The target was a thioredoxin domain-containing protein.

Target sequence: MTAMGMARIPPGTSAASFDLPSLDGGRMGSKDFAGKVVLLNFWATWCGPCKDEMPSLGRLREQLDPNVFAVVTMTTDVQADGIRRFLAQLRVTLPVLFDEQQDVSRAFMVRGLPTTFLIAADGTVLARAVGPREWDSAAAVALMQQALGQK

Starting binder sequence: DPYDANNYRYVLLIPYDDEDEARDAAERFGGDAYYDEDGGYFYGGKVYLSYNEDHDRYYLRFKSEELLEEFLDQ

Computed backbone of the complex, before any changes:
Amino acid sequence: MTAMGMARIPPGTSAASFDLPSLDGGRMGSKDFAGKVVLLNFWATWCGPCKDEMPSLGRLREQLDPNVFAVVTMTTDVQADGIRRFLAQLRVTLPVLFDEQQDVSRAFMVRGLPTTFLIAADGTVLARAVGPREWDSAAAVALMQQALGQK
Amino acid sequence: DPYDANNYRYVLLIPYDDEDEARDAAERFGGDAYYDEDGGYFYGGKVYLSYNEDHDRYYLRFKSEELLEEFLDQ
């Protein structure tokens, strides 16, 4: 277990690849984050605890260098306008990818929400959290910086 | 507090389409229903069932990750 209560993943576990429609238009996928540490978050607008943690994800993203670190969110919701309203209410700016068919959720074995994965720059999954966290805490920032020191 | 829906922060990814299936699953896991004045149901301090009108779906939430996993493994 990490300081954030994330379960460590056995070494050598590769993150599933993805290529999904983006809220901003077009598509985004694994290739757009190659070489970066990624905090990958699965959520839904109907998930209250997901809403509770999303502002801290936004604040974490703002604190770290976007050339080496990314926060990426995925949702099974399909209504872009509803999601824009949801994020506006939270005052959050985060990438949102649409996993409508749940193919990526299934590949990451997501069973509950919110679920968050810490993915190293080489694409290996370092850790997983089920349930909300304070992602902009000192412990969370230290964990991301530790992951940034890994290959 | 088992009667505070805000303490049920671990949400099952796949909601139910059918109310009776959702209630049966929650009852089998948590026992007798206790109605929440805000429209949901508590089951034995383990699981909370709510309905989302916008999605027409029934959602189960759990007090802990361990309970969520226990539910899925039954």

All structures and outcomes were computed rather than measured, with each effect judged by comparing predicted interfaces.

## Design 1: L68N

Leu68, in the binder's second helix, only grazed target Gly112. The L68N variant's predicted grip on the target was far looser than that of the starting sequence, which remained the baseline. The variant could not be placed reliably on the target. So light a contact hardly explained the loss; leucine may have supported the binder's own packing in a way that polar asparagine could not.

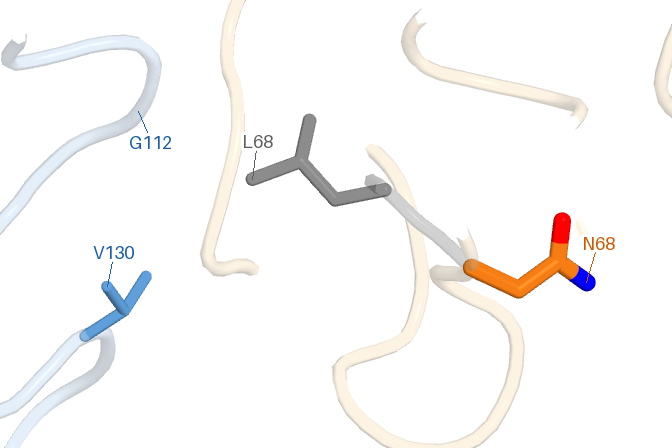
L68N laid onto the earlier pose near target Gly112 and Val130, with the old side chain gray, the new one orange and target residues blue. Dashes in these pictures mark polar contacts in a single prediction; some don't hold up in repeat predictions, and the text doesn't count them.

## Design 2: R9M/L13F/Y59K

Binder Arg9 lay against target Pro49 and Pro132 and formed a salt bridge with Asp52. Binder Leu13 touched target Val110, Arg111 and Leu113, sharing a backbone hydrogen bond with Arg111, while binder Tyr59 met target Trp46. With R9M/L13F/Y59K applied, predicted binding went down sharply. No dependable pose emerged. The missing salt bridge, crowding at position 13 or a charge beside the tryptophan could each have contributed.

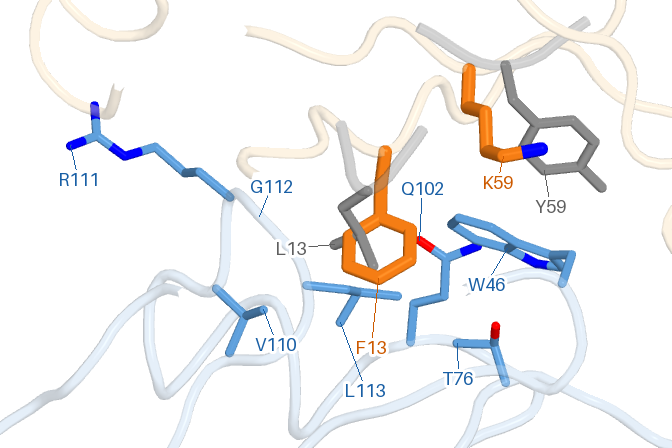
L13F and Y59K with target Trp46, Val110, Arg111 and Leu113.

## Design 3: Y10D

Tyr10, on the binder's first strand, rested on target Val130 and Gly131. In modelled binding, the Y10D variant underperformed the baseline by a wide margin, and its position on the target was uncertain. A short, charged aspartate was probably a poor substitute for an aromatic ring covering this uncharged patch.

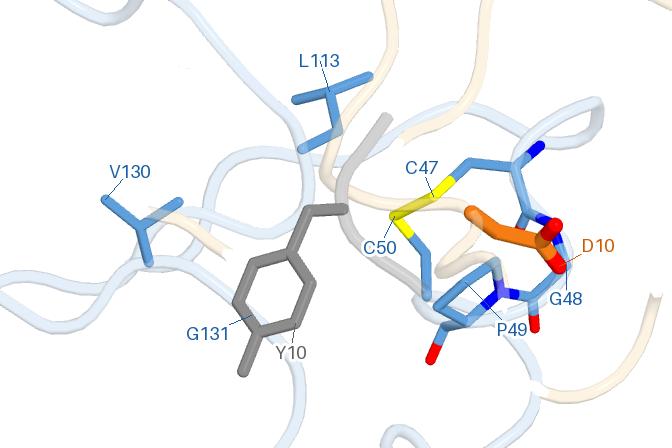
Y10D laid onto the earlier pose, with target residues including Val130 and Gly131.

## Design 4: V11L/L13V/L72V

Binder Val11 sat among target Trp46, Cys47, Pro49 and Leu113, its backbone hydrogen-bonded to that of Leu113. Binder Leu13 lay along target Val110, Arg111 and Leu113, and binder Leu72 also met that arginine. The V11L/L13V/L72V variant's computed grip was looser than the baseline's, with no trustworthy pose. All three side chains stayed hydrophobic, which suggested that shape mattered, although no single mutation could be blamed.

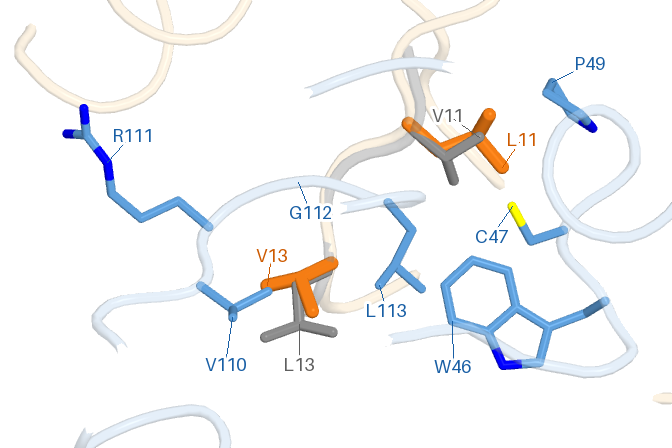
V11L and L13V with target Trp46, Pro49, Val110 and Leu113.

## Design 5: L12W

Binder Leu12, on the first strand, made only glancing contact with target Trp46, Arg111 and Gly112. When L12W was applied, predicted binding went down, and the model found no convincing placement. The bulky indole may have disturbed a strand whose neighboring residues formed backbone hydrogen bonds with the target.

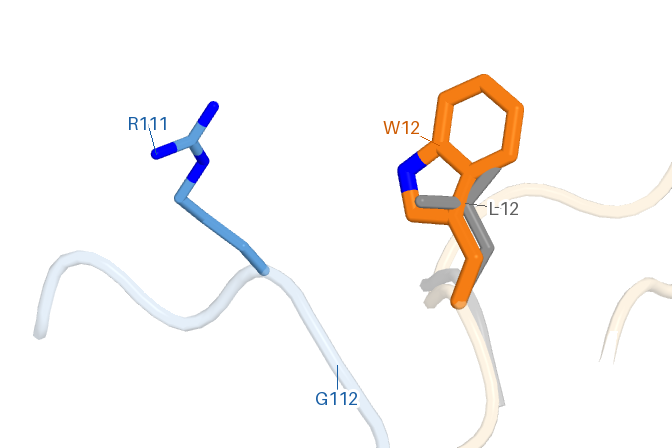
L12W beside target Arg111 and Gly112.

## Design 6: Y59I

Tyr59, on the binder's fifth strand, leaned against target Trp46. The Y59I variant's predicted binding far outperformed the baseline, and the mutation was carried forward. Ile59 kept the tryptophan contact. Elsewhere, binder Asn52 gained contact with target Trp46, binder His55 formed a hydrogen bond to target Thr45, and binder Leu68 reached target Arg111. The smaller hydrophobic side chain probably let the surrounding surfaces settle closer together.

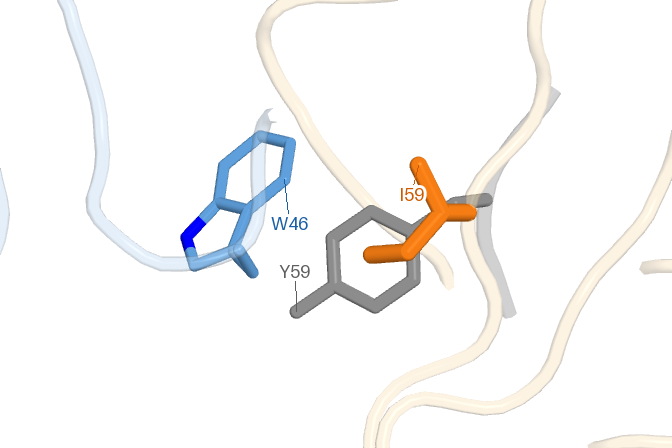
Y59I beside target Trp46.

## Design 7: Y10W/V11L/E65K

Binder Tyr10 covered target Val130 and Gly131, and binder Val11 nestled among target Trp46, Cys47, Pro49 and Leu113. Binder Glu65 formed a salt bridge with target Arg128 and touched Val130. The Y10W/V11L/E65K variant's modelled grip was far looser than that of the Y59I baseline. Its contacts could not be read reliably. Lysine may have repelled the arginine, or the larger strand residues may have fitted poorly.

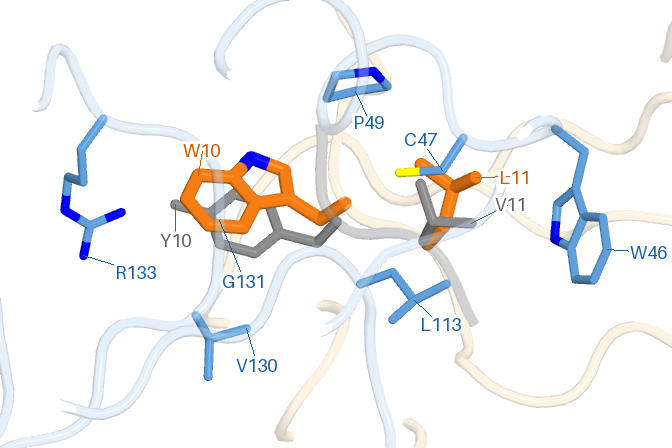
V11L and Y10W with target Trp46, Leu113, Val130 and Gly131.

## Design 8: V11K

Binder Val11 contacted target Trp46, Cys47 and Pro49 and paired its backbone with that of target Leu113. With V11K applied, computed binding fell steeply, leaving no well-defined pose. Burying a charged amine among these largely nonpolar residues would likely have stripped it of water without offering a partner in return.

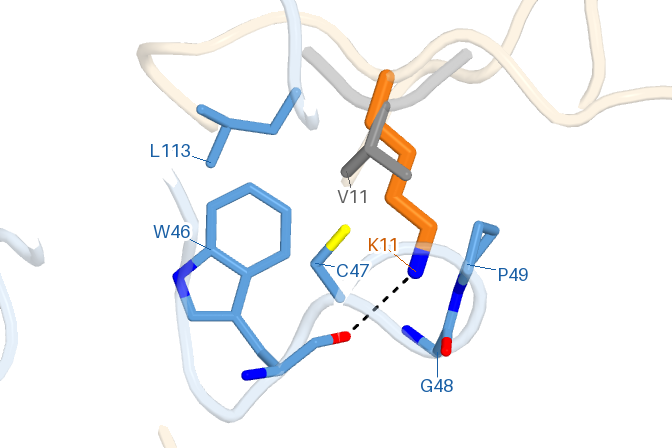
V11K with target Trp46, Cys47, Pro49 and Leu113.

## Design 9: R57I

Arg57, on the binder's fifth strand, had no consistent contact with the target. In predicted binding, the R57I variant outperformed the baseline and replaced it, so that R57I/Y59I went forward. Ile57 now lay against target Trp46, as Ile59 did. A compact hydrocarbon side chain apparently suited the indole surface better than a long, charged one.

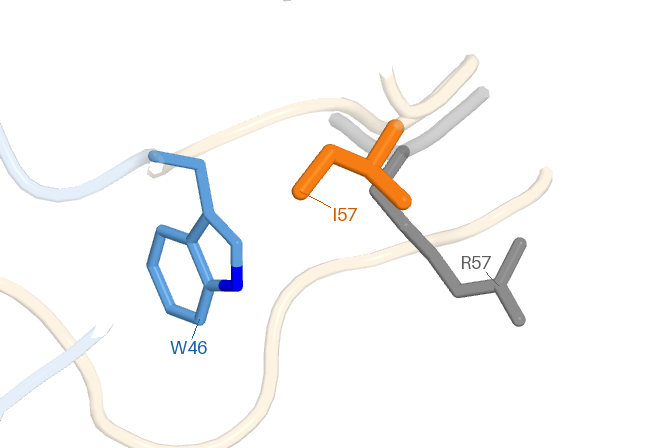
R57I beside target Trp46.

## Design 10: L12P

Binder Leu12 brushed target Trp46 and Arg111 from the first strand. The L12P variant's grip was predicted to be far looser than the baseline's, and no reliable complex was obtained. Proline restricts the backbone and lacks an amide hydrogen, so it probably distorted the stretch that aligned binder Val11 and Leu13 with the target.

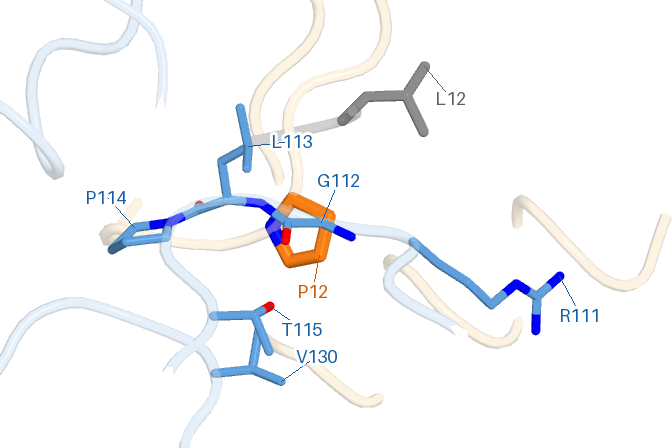
L12P laid onto the earlier pose near target Arg111, Gly112 and Leu113.

## Design 11: I59V

Binder Ile59 rested against target Trp46. With I59V applied, predicted binding stayed about flat, and the baseline kept isoleucine. Valine still reached the tryptophan despite having one carbon fewer, suggesting that either of these branched hydrophobic side chains supplied enough surface.

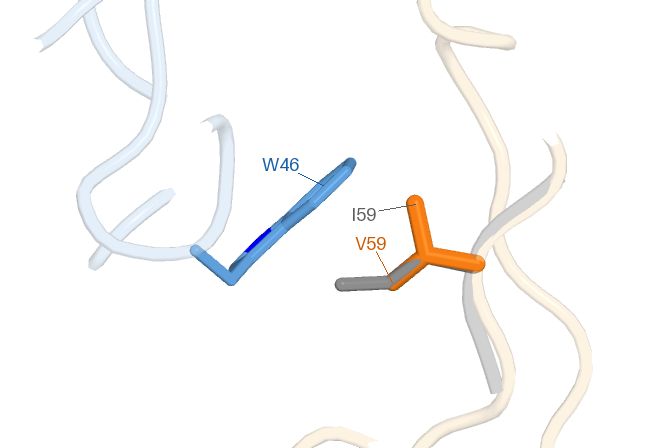
I59V beside target Trp46.

## Design 12: V11Y

In this baseline, binder Val11 touched target Cys47, Pro49 and Leu113, with a backbone hydrogen bond to the last. The V11Y variant's modelled binding roughly paralleled the baseline, and valine was retained. Tyrosine preserved those interactions and also reached target Trp46. The site seemed able to accommodate a large ring, which pointed to charge more than size as the trouble with lysine.

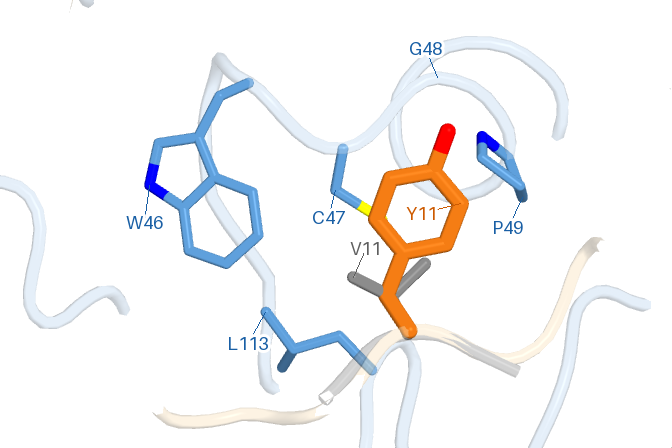
V11Y with target Trp46, Cys47, Pro49 and Leu113.

## Design 13: L68Y

Binder Leu68 lay against target Arg111. The L68Y variant's computed grip was looser than the baseline's. Tyr68 instead touched target Gly112 and Val130 and hydrogen-bonded to the glycine's backbone. Meanwhile, binder Leu13 lost its contact with target Val110 and its backbone bond to Arg111. The larger ring may have shifted the adjoining interface, costing more than its new hydrogen bond returned.

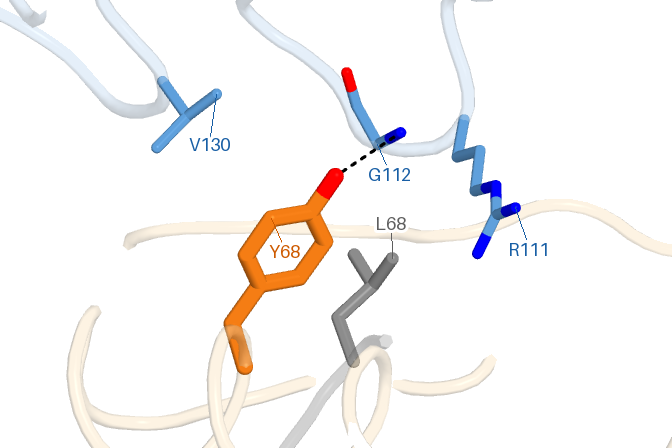
L68Y with target Arg111, Gly112 and Val130.

## Design 14: Y8W/I57F/E65H

Binder Tyr8 skimmed target Pro49, binder Ile57 met target Trp46, and binder Glu65 paired with target Arg128 while touching Val130. When Y8W/I57F/E65H was applied, predicted binding dropped a long way. The new residues kept similar packing partners, but the Arg128 salt bridge disappeared, as did the hydrogen bond from binder His55 to target Thr45. Those losses plausibly mattered, though the share owed to each mutation was unresolved.

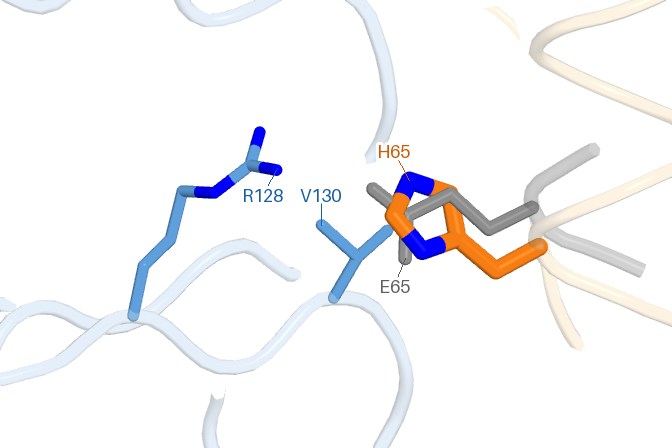
E65H with target Arg128 and Val130.

## Design 15: P15I

Pro15, in the loop after the binder's first strand, sat against target Trp46. The P15I variant's predicted binding greatly underperformed the baseline. Isoleucine still touched the tryptophan, so the contacts did not explain the result. Proline's rigid ring may have held the loop in a useful shape.

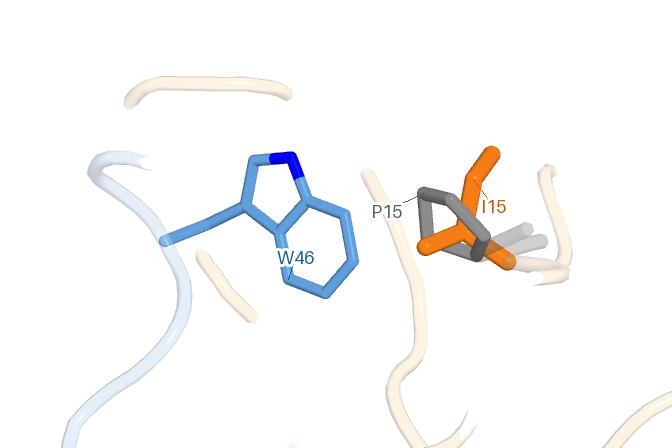
P15I beside target Trp46.

## Design 16: N52G

Asn52, on the binder's fourth strand, made only faint contact with target Trp46 in this baseline. The N52G variant's modelled grip was far looser than before. Gly52 had no lasting target contact, and binder His55 lost both its hydrogen bond to target Thr45 and its packing against Trp46. Asparagine probably helped position the histidine's loop, which flexible glycine could not do.

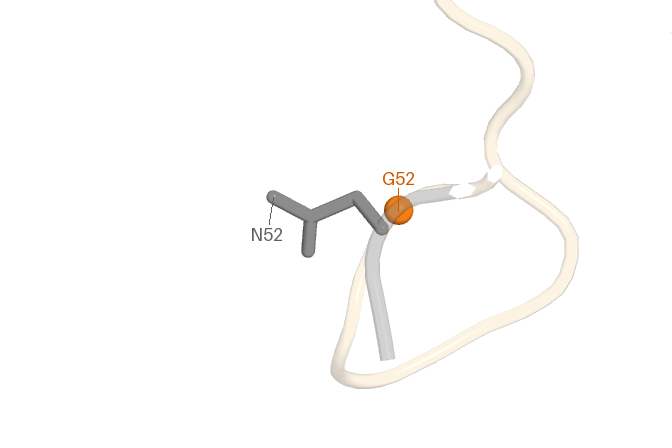
N52G, with the old binder laid onto the new pose.

## Design 17: I57L/E69I/D73N

Binder Ile57 touched target Trp46, while Glu69 and Asp73, in the binder's second helix, both formed salt bridges with target Arg111. With I57L/E69I/D73N applied, computed binding went down. Leu57 kept the tryptophan contact, but Ile69 scarcely reached the arginine and Asn73 had no persistent target partner. Removing the negative charges was a likely cause, although a contribution from I57L could not be excluded.

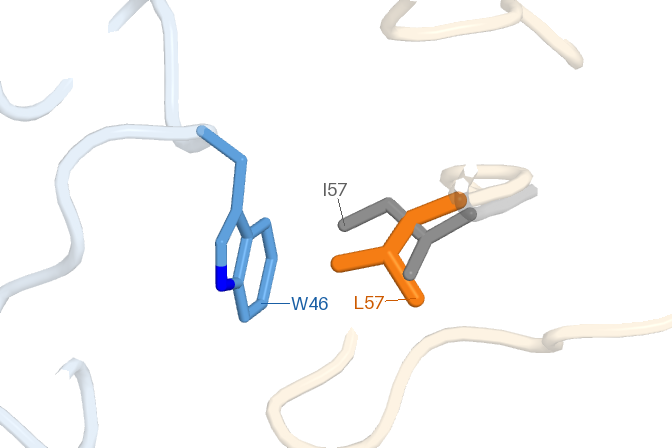
I57L beside target Trp46.

## Design 18: I14N/G30A/R61Q

Binder Ile14, in a loop, grazed target Gln102, and binder Arg61, on the fifth strand, grazed target Pro49. Gly30, in the binder's first helix, made no regular target contact. The I14N/G30A/R61Q variant's predicted binding outperformed the baseline, and all three mutations were kept. Asn14 hydrogen-bonded to target Gln102, while Ala30 stayed out of contact and Gln61 remained marginal. Matching one polar amide with another offered a plausible explanation, but none of these mutations was tested alone.

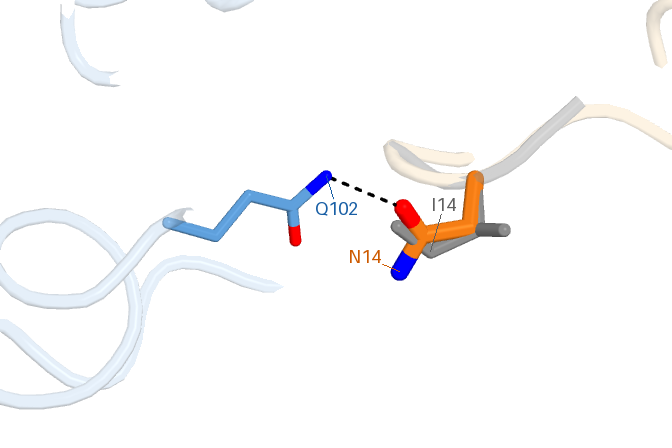
I14N beside target Gln102.

## The resulting binder

Design 18 ranked best overall. It carried I14N/G30A/R57I/Y59I/R61Q, and its predicted binding was far better than that of the starting sequence, with a confidently modelled interface.

Final binder sequence: DPYDANNYRYVLLNPYDDEDEARDAAERFAGDAYYDEDGGYFYGGKVYLSYNEDHDIYILQFKSEELLEEFLDQ

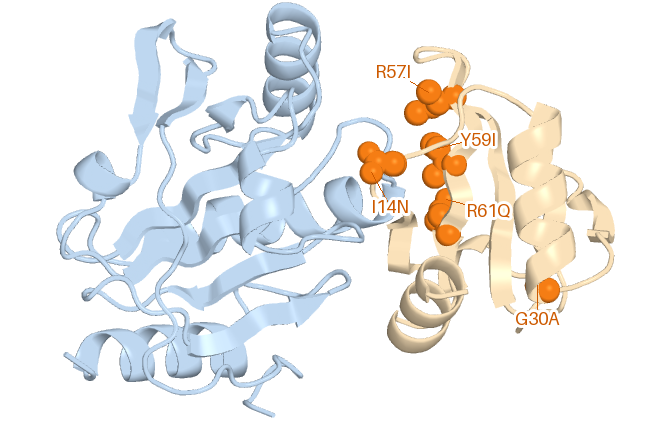
The whole final complex, with the target pale blue, the binder pale orange and side chains that differ from the start as orange spheres.

## What the predictions favored

The predictions favored an undistorted first strand and adjoining loop, with binder Val11 and Leu13 hydrogen-bonded to the backbones of target Leu113 and Arg111, respectively. Binder position 11 accepted valine or tyrosine but not lysine, and tyrosine at 10 was much preferred to aspartate over target Val130 and Gly131. Proline and tryptophan were both disfavored in place of binder Leu12.

Around target Trp46, the models preferred compact hydrophobic side chains on the binder: isoleucine over arginine at 57, and isoleucine or valine over tyrosine at 59. Binder Pro15 and His55 completed this patch, with the histidine also bonding to target Thr45, apparently supported by binder Asn52.

On the binder's second helix, the favored arrangement set Glu65 against target Arg128, and binder Glu69 and Asp73 against target Arg111, with binder Leu68 and Leu72 packed alongside. Binder Asn14 supplied a polar partner for target Gln102, though the evidence for it and for the acids came only from combined mutations. The predictions argued against removing those acids, placing asparagine or tyrosine at 68, or assuming that a residue was free to change because it made little contact with the target.